# Nanobody substitutions against a Brevibacillus 3D domain

The target is a 3D domain-containing protein from Brevibacillus.

Target sequence: MIVAFSVAVSVPLAETYEVTAYTAGPESTGKTPGHPAYGVTASGARVREGTTAACPPELPFGTRIHIAGVGERTCLDRGGRIKGRKLDVYIADRSEALRFGRKQALVSVKLP

Starting nanobody, numbered sequentially along the chain: QVQLVETGGGLVQPGGSLRLSCAASGFTFSKKDAGWARQVPGKGLEWVSYILVTGVAPYQDSVKGRFTISRDNAKSTVYLQMNSLKPEDTAVYYCATDKEGSSRPYGPFSWGQGTQVTVSS

Predicted structure:
């Protein structure tokens, strides 16, 4: 009797990212509400607080991530500076985005 | 240095069509969002359409369904196909791209010189 186990089990890897925040407003994007791309992400979805992050290209749109000390986000956006181990979290309130600052955080990709 | 050069403006009758072109140089065009704004006589500058590097192309409501923005990264060019033109579309049309920015406040855009579109009987 032969019993075969073919289950590949891996723990999601957490890596350190530099994490910043951005708003939809001109202070982050140069755009005002009259701009047709105001609040429109690179994926075509509109920004949503608590959900939207700008992620590096190696994280496809729709990728769900957990950012330690921040929570879950979905990769729906891109940024010219968001490459490698960098993330930009959407925060609607300008004062809150400024207070978020720039920090290092462990980030893991959530498996489907 | 960044250059944006618009062409394709002119005089056209209502219901007609024009195609604007914006040739870009001095930066990596394929990595930049780009678009069109217009200066309507007696009004301020208003945005018309934008096209992201991903191909997503939002439009101002008043032109949706009549105008189509596109890009050709091999030619470093953004286009605006304008159909069903109306007298209220009469304006100077400016090409724009996002400035490379790493600081706040963010400097908003690099601009072309503009091309006149006149829609009149």
């Amino acid at each position: 009797m032969i019993v075969a186990f073919s289950v590949a089990v891996s723990v999601p890897l957490a890596e350190t990212y530099e994490v910043t925040a951005y708003t939809a407003g001109p202070e982050s994007t140069g755009k005002t509400p009259g701009h047709p791309a105001y609040g429109v992400t690179a994926s075509g979805a509109r920004v949503r607080e608590g959900t939207t992050a700008a992620c590096p290209p190696e994280l496809p749109f729709g990728t769900r991530i957990h950012i330690a000390g921040v929570g879950e986000r979905t990769c729906l956006d891109r940024g010219g500076r968001i490459k490698g181990r960098k993330l930009d979290v959407y925060i609607a309130d300008r004062s809150e985005a400024l207070r978020f600052g720039r920090k290092q955080a462990l980030v893991s990709v959530k498996l489907p | 240095q960044v250059q944006l050069v618009e062409t394709g403006g002119g005089l056209v009758q209502p219901g007609g069509s024009l195609r604007l072109s914006c040739a870009a140089s001095g930066f990596t065009f394929s990595k930049k969002d780009a678009g069109w704004a217009r200066q309507v006589p007696g009004k301020g500058l208003e945005w018309v359409s934008y096209i992201l590097v991903t191909g997503v192309a939002p439009y101002q409501d008043s032109v949706k369904g009549r105008f189509t923005i596109s890009r050709d990264n091999a030619k470093s060019t953004v286009y605006l196909q304008m159909n069903s033109l109306k007298p209220e579309d009469t304006a100077v049309y400016y090409c724009a791209t996002d400035k490379e920015g790493s600081s706040r406040p963010y400097g908003p855009f690099s601009w072309g010189q503009g091309t006149q579109v006149t829609v009149s009987s």

Nothing here was measured: all structures and effects on binding are computed predictions.

## CDR2 and the CDR3 stem

The first candidate changes binder Tyr50 to Glu, Pro58 to Val and Phe109 to Tyr. In the starting design, the initial reference, Tyr50 lies against target Lys31, His35 and Ala37, Pro58 against Pro36 and Ala37, and Phe109 against Gly30 and His35. Predicted binding is weaker. No reliable complex emerges, perhaps because glutamate cannot replace the broad aromatic surface of Tyr50.

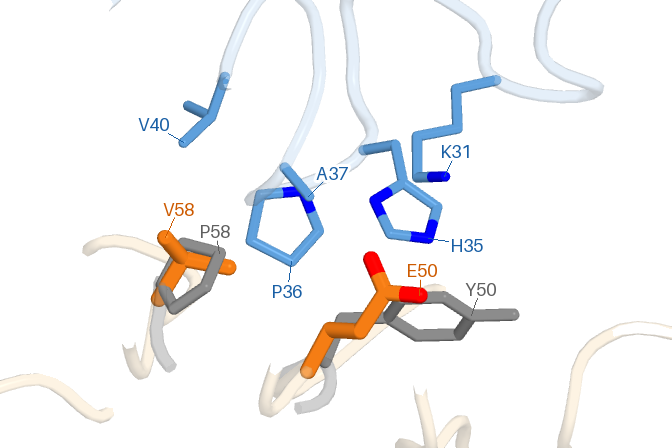
Tyr50 to Glu and Pro58 to Val near target Lys31, His35, Pro36 and Ala37, with old side chains gray, new ones orange and target residues blue. Each close-up shows one of several predicted models, with close polar atoms joined by dashes; only those that persist from model to model count as bonds in the text.

The next combines Thr54 to Trp, Asp98 to Tyr and Phe109 to Gln. Thr54 hydrogen-bonds to the backbone of target Ala42 and touches Phe61, while Asp98 forms a salt bridge with target Lys31. The set is predicted to be damaging. Its placement is uncertain, but tryptophan lacks threonine's hydroxyl and tyrosine lacks aspartate's charge.

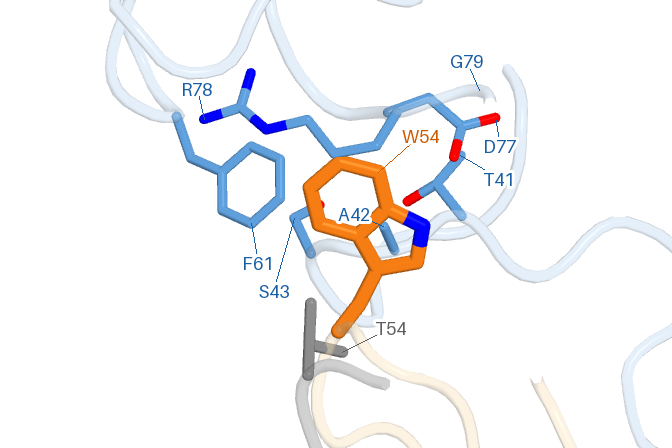
Thr54 to Trp, overlaid on the earlier pose, near target Ala42 and Phe61.

Lys32 to Arg in CDR1 accompanies Ser103 to Asn and Pro105 to Gln in CDR3, all at positions without persistent target contact. This candidate is superior by the score and becomes the reference. Asn103 grazes target Arg81 and Gln105 grazes Ser28. Binder Arg104 gains contact with Tyr22 and Tyr106 with Ser28, while Phe109 leaves His35, suggesting that CDR3 settles differently.

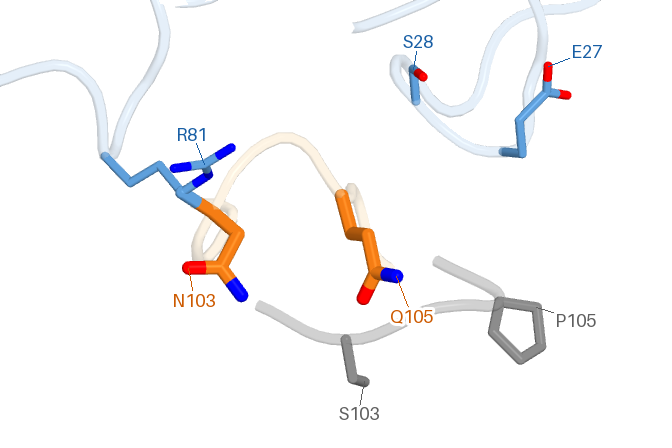
Ser103 to Asn and Pro105 to Gln near target Ser28 and Arg81, with the old binder overlaid on the new pose.

Leu52 to Ile is paired with Tyr59 to Phe. Leu52 only brushes target Ala37, Thr41 and Ala42, and Tyr59 brushes Pro36. Predicted binding is greatly reduced, with no dependable pose. Such light contacts do not explain the loss.

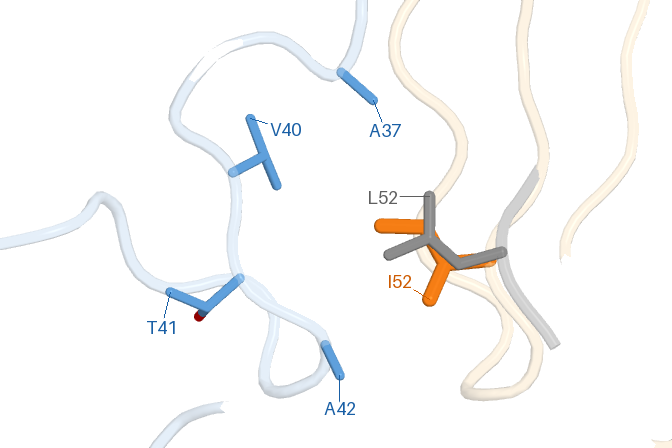
Leu52 to Ile near target Ala37, Val40, Thr41 and Ala42.

## CDR3 and neighboring CDR2 positions

Ser102 to Gly and Arg104 to Thr alter a serine that skims target Arg81 and an arginine resting against Tyr22 and Asp88. The candidate is inferior by the score. Gly102 still skims Arg81, and Thr104 keeps Tyr22 but no longer reaches Asp88. That loss may contribute, although the substitutions are not separated.

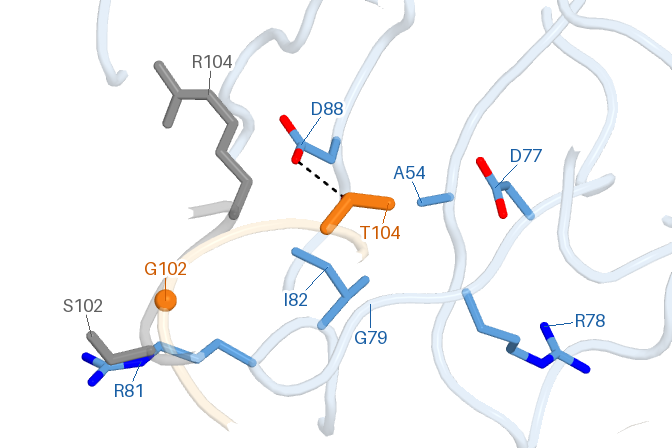
Arg104 to Thr and Ser102 to Gly near target Arg78, Arg81 and Asp88.

Tyr50 to Thr and Ser102 to Pro replace the ring covering target Lys31, His35 and Ala37 and the serine beside Arg81. By the model, this design is much less likely to bind. It has no well-defined position; threonine may cover too little surface, and proline may constrain CDR3.

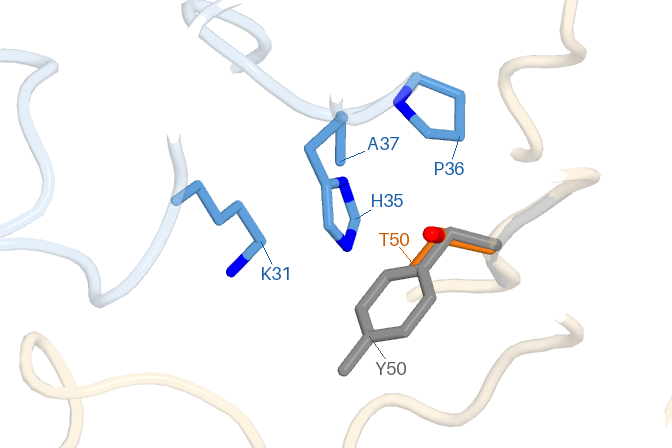
Tyr50 to Thr, overlaid on the earlier pose, near target Lys31, His35 and Ala37.

Arg104 to Asp reverses the charge beside target Tyr22 and Asp88, and Tyr106 to Phe removes a hydroxyl from the ring touching Ser28 and Thr29. The pair is predicted to be tolerated, with about the same outcome, and the reference stays. Neither new residue holds a lasting contact, while Phe109 regains His35. Contact with Asp88 thus appears dispensable at this stage, and its loss is a doubtful explanation for the threonine result.

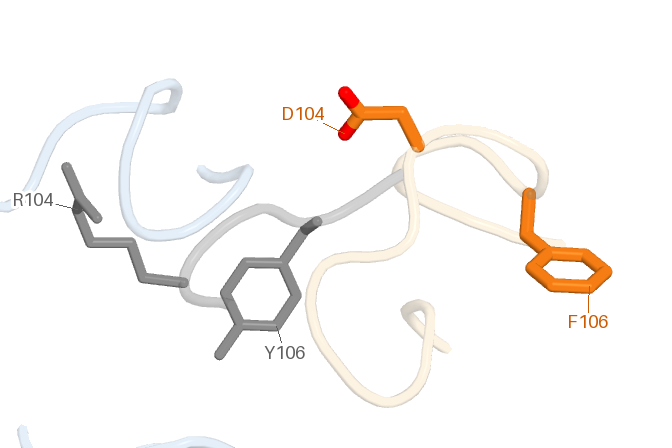
Arg104 to Asp and Tyr106 to Phe, with the old binder overlaid on the new pose and no target residue close enough to draw.

Leu52 to Ile, at the light contact with target Ala37, Thr41 and Ala42, now comes with Asp98 to Glu, which lengthens the partner of target Lys31. Predicted binding is far weaker, and the docking is unresolved. Both substitutions conserve chemistry, so side-chain shape may matter.

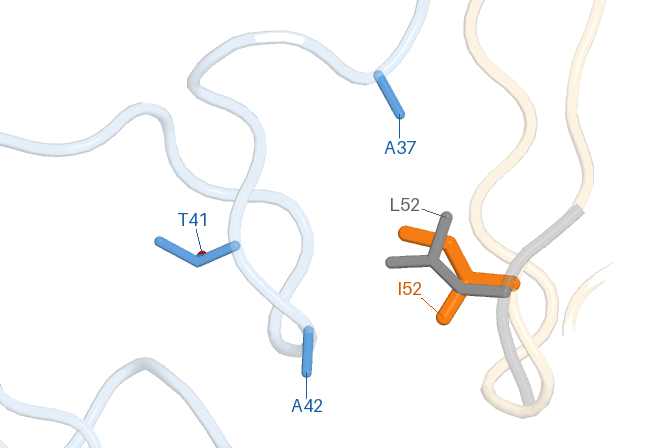
Leu52 to Ile near target Ala37, Thr41 and Ala42.

Thr54 to Asn, Pro58 to Phe and Asn103 to Ser affect the contacts with target Ala42 and Phe61, with Pro36 and Ala37, and with Arg81, respectively. Together they are predicted to be strongly damaging. Without a trustworthy pose, crowding by phenylalanine is only one possible cause.

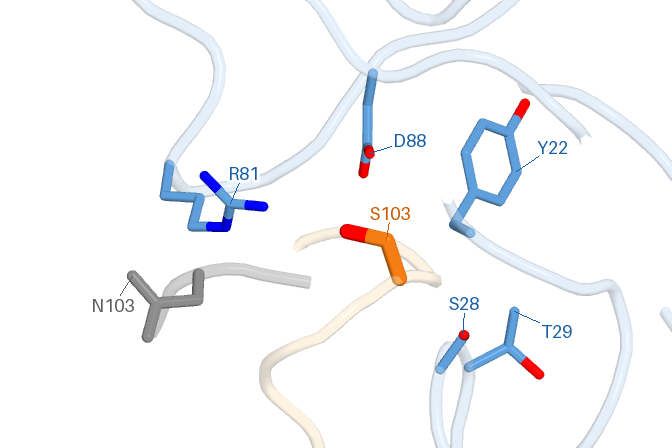
Asn103 to Ser, overlaid on the earlier pose, near target Ser28, Thr29 and Arg81.

Val56 to Leu, Pro58 to Leu and Ser102 to Gly come next. Val56 rests on target Gly44, Pro58 on Pro36 and Ala37, and Ser102 lightly on Arg81. Predicted binding is greatly improved, and all three enter the reference.

Leu56 keeps Gly44, Leu58 additionally reaches Val40, and Gly102 brushes Arg78. Binder Glu100 now meets Gly80, and Asn103 hydrogen-bonds to Lys31 and lies against Thr41. Thr54 loses Ala42, and the Asp98 salt bridge disappears. Fuller nonpolar coverage and a repositioned CDR3 plausibly outweigh these losses, though no substitution can be credited alone.

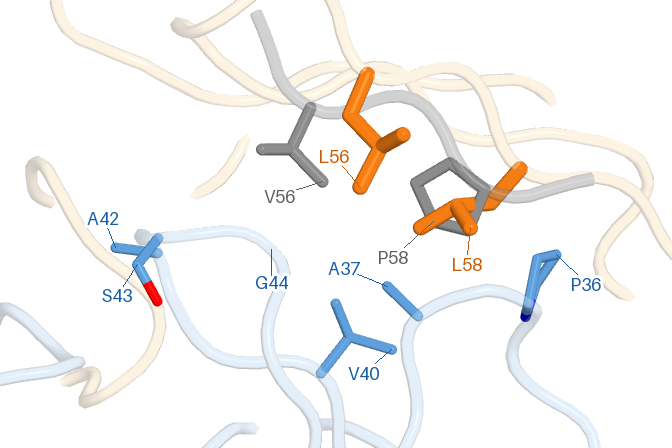
Pro58 to Leu and Val56 to Leu near target Pro36, Ala37, Val40 and Gly44.

## Around target Val40 and Arg78

Leu52 to Ile is combined with Tyr106 to Leu. In this reference, Leu52 skims target Val40, Thr41, Ala42 and Gly44, and Tyr106 lies against Arg81. The candidate is far inferior by the score. Ile52 remains in light contact, and Leu106 only grazes Ser28 and Thr29. The Asp98 salt bridge returns, but Asn103 loses Lys31 and Thr41, and Arg104 loses a hydrogen bond to the Ser28 backbone. The CDR3 arrangement therefore seems more valuable than that salt bridge.

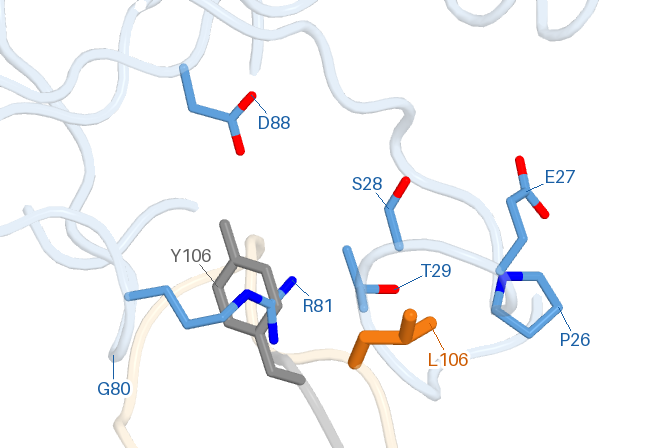
Tyr106 to Leu near target Ser28, Thr29 and Arg81.

Tyr50 to Phe, Leu56 to Phe and Gly102 to Tyr alter contacts with target Lys31, His35 and Ala37, with Gly44, and with Arg78, respectively. Predicted binding is sharply reduced. Phe50 exchanges Lys31 for Pro36, Phe56 keeps Gly44, and Tyr102 meets Gly79. The binder shifts, gaining contacts at Ala42 while Trp47 loses His35, Leu58 loses Pro36 and Glu100 loses Gly80. Added bulk or the missing hydroxyl may displace it.

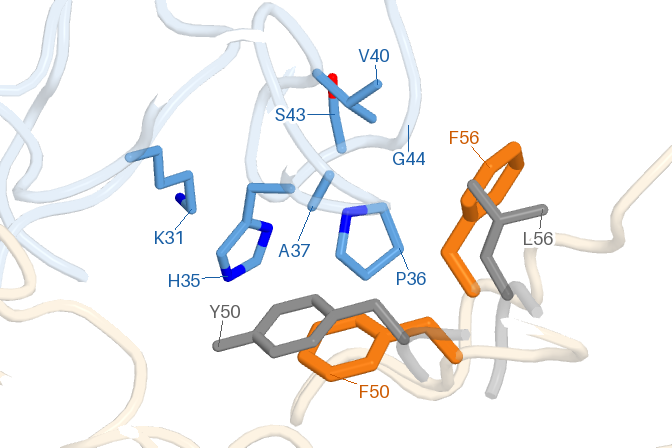
Tyr50 to Phe and Leu56 to Phe near target Lys31, His35, Pro36 and Gly44.

Another candidate carries Leu58 to Ala, Gly101 to Ser and Asn103 to Lys. Leu58 covers target Pro36, Ala37 and Val40, Gly101 skirts Arg78 to Gly80, and Asn103 hydrogen-bonds to Lys31, Asp77 and the Arg78 backbone. The model makes binding much less likely and gives no secure pose. Alanine offers less nonpolar surface, and lysine probably cannot reproduce the amide's paired donor and acceptor roles.

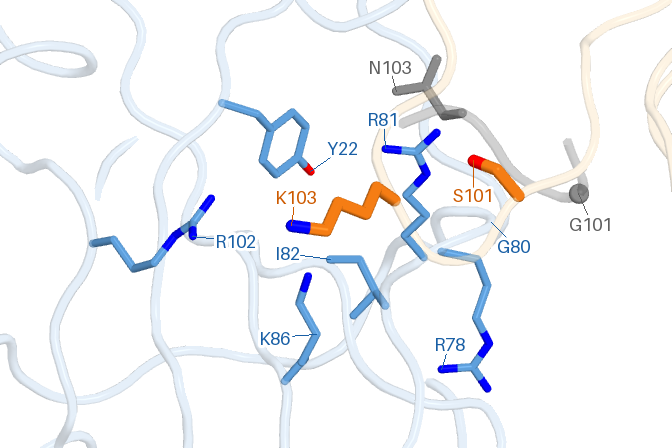
Asn103 to Lys and Gly101 to Ser, overlaid on the earlier pose, near target Arg78, Gly80 and Arg81.

## The target surface from Gly30 to Gly44

Tyr50 to Ile, Leu56 to Glu and Leu58 to Asp replace the side chains covering target Lys31, His35 to Ala37, Val40 and Gly44. The combination is predicted to be severely damaging. No convincing complex forms, consistent with the cost of placing carboxylates against a largely nonpolar surface.

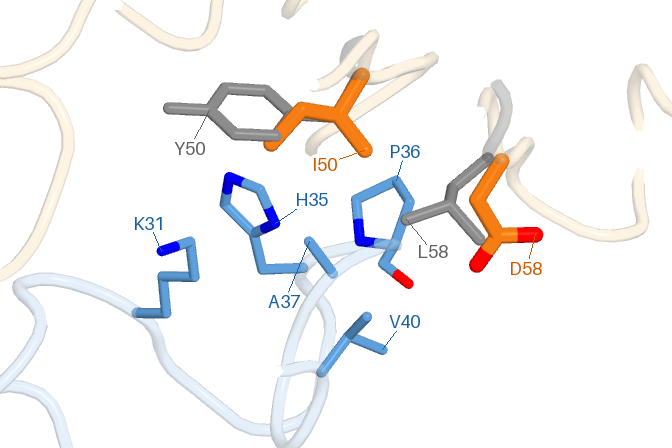
Tyr50 to Ile and Leu58 to Asp, overlaid on the earlier pose, near target His35, Pro36, Ala37 and Val40.

The same contacts are altered by Tyr50 to Asn, Leu56 to Phe and Leu58 to His. Predicted binding is much weaker, again without a settled orientation. Even uncharged polar groups may be poor substitutes at positions 50 and 58.

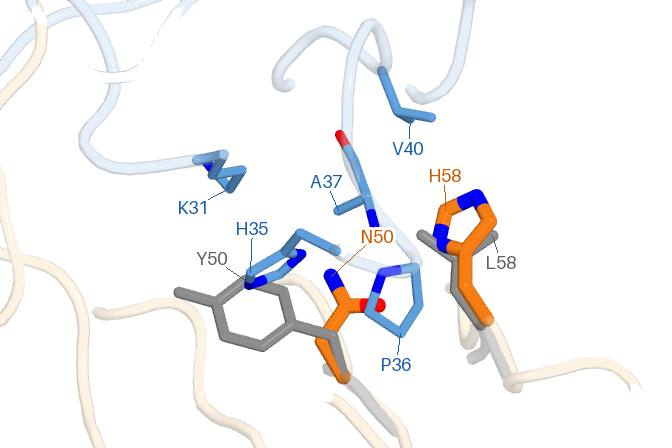
Leu58 to His and Tyr50 to Asn, overlaid on the earlier pose, near target His35, Pro36, Ala37 and Val40.

Asp98 to Asn changes a residue now without a stable partner, and Phe109 to Pro removes a ring lying against target Gly30. The pair is predicted to be advantageous and is carried forward. Neither new residue maintains target contact, so contacts do not explain the gain; proline may help preorganize CDR3.

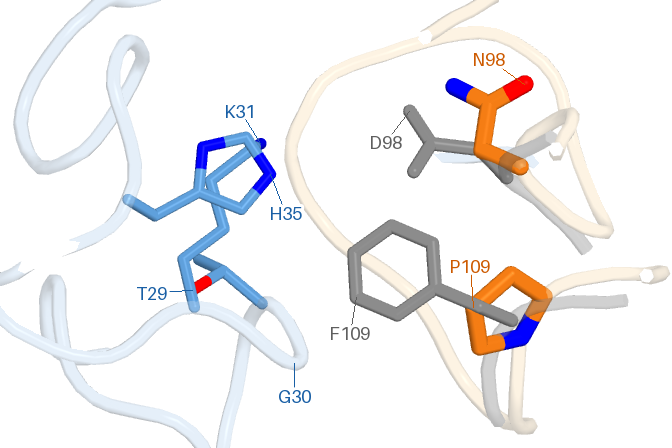
Phe109 to Pro and Asp98 to Asn near target Gly30, Lys31 and His35.

## What the predictions favor

This last reference is the best design, far superior to the start by the score, with a confidently modelled interface. It carries Lys32 to Arg, Val56 to Leu, Pro58 to Leu, Asp98 to Asn, Ser102 to Gly, Ser103 to Asn, Pro105 to Gln and Phe109 to Pro.

Final sequence: QVQLVETGGGLVQPGGSLRLSCAASGFTFSKRDAGWARQVPGKGLEWVSYILVTGLALYQDSVKGRFTISRDNAKSTVYLQMNSLKPEDTAVYYCATNKEGGNRQYGPPSWGQGTQVTVSS

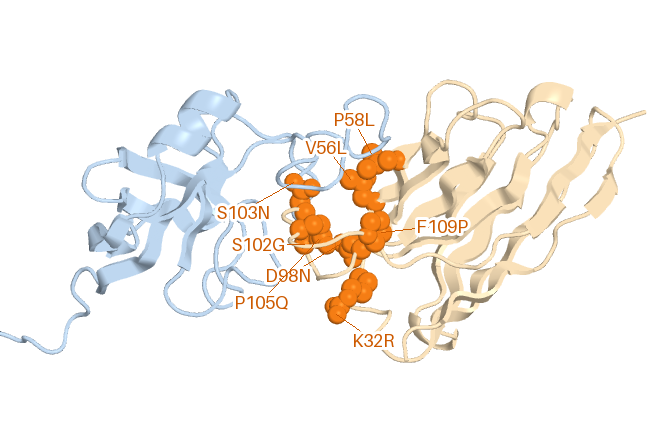
The final complex, with the target pale blue, the binder pale orange and side chains that differ from the start as orange spheres.

The predictions favor aromatic and aliphatic coverage of one target surface: framework Trp47 over His35 and Pro36, Tyr50 over Lys31, His35 and Ala37, Leu58 over Pro36, Ala37 and Val40, and Leu56 over Gly44.

In CDR3 they favor a compact amide at 103, bonding to target Lys31, Asp77 and the Val40 backbone. Arg104 forms a salt bridge with target Asp88 and lies against Tyr22, although an earlier reference tolerates its replacement. Backbone hydrogen bonds join binder positions 103 and 104 to target Arg78, and Gln105 to Ser28. Binder Glu100 and Tyr106 rest against target Gly80 and Arg81, respectively.

Because substitutions come in groups, individual preferences remain inferences. The predictions argue against replacing Tyr50, isoleucine at 52, small, polar or aromatic residues at 58, and proline or a bulky ring at 102. They do not favor preserving the Asp98 salt bridge at the expense of the CDR3 hydrogen bonds.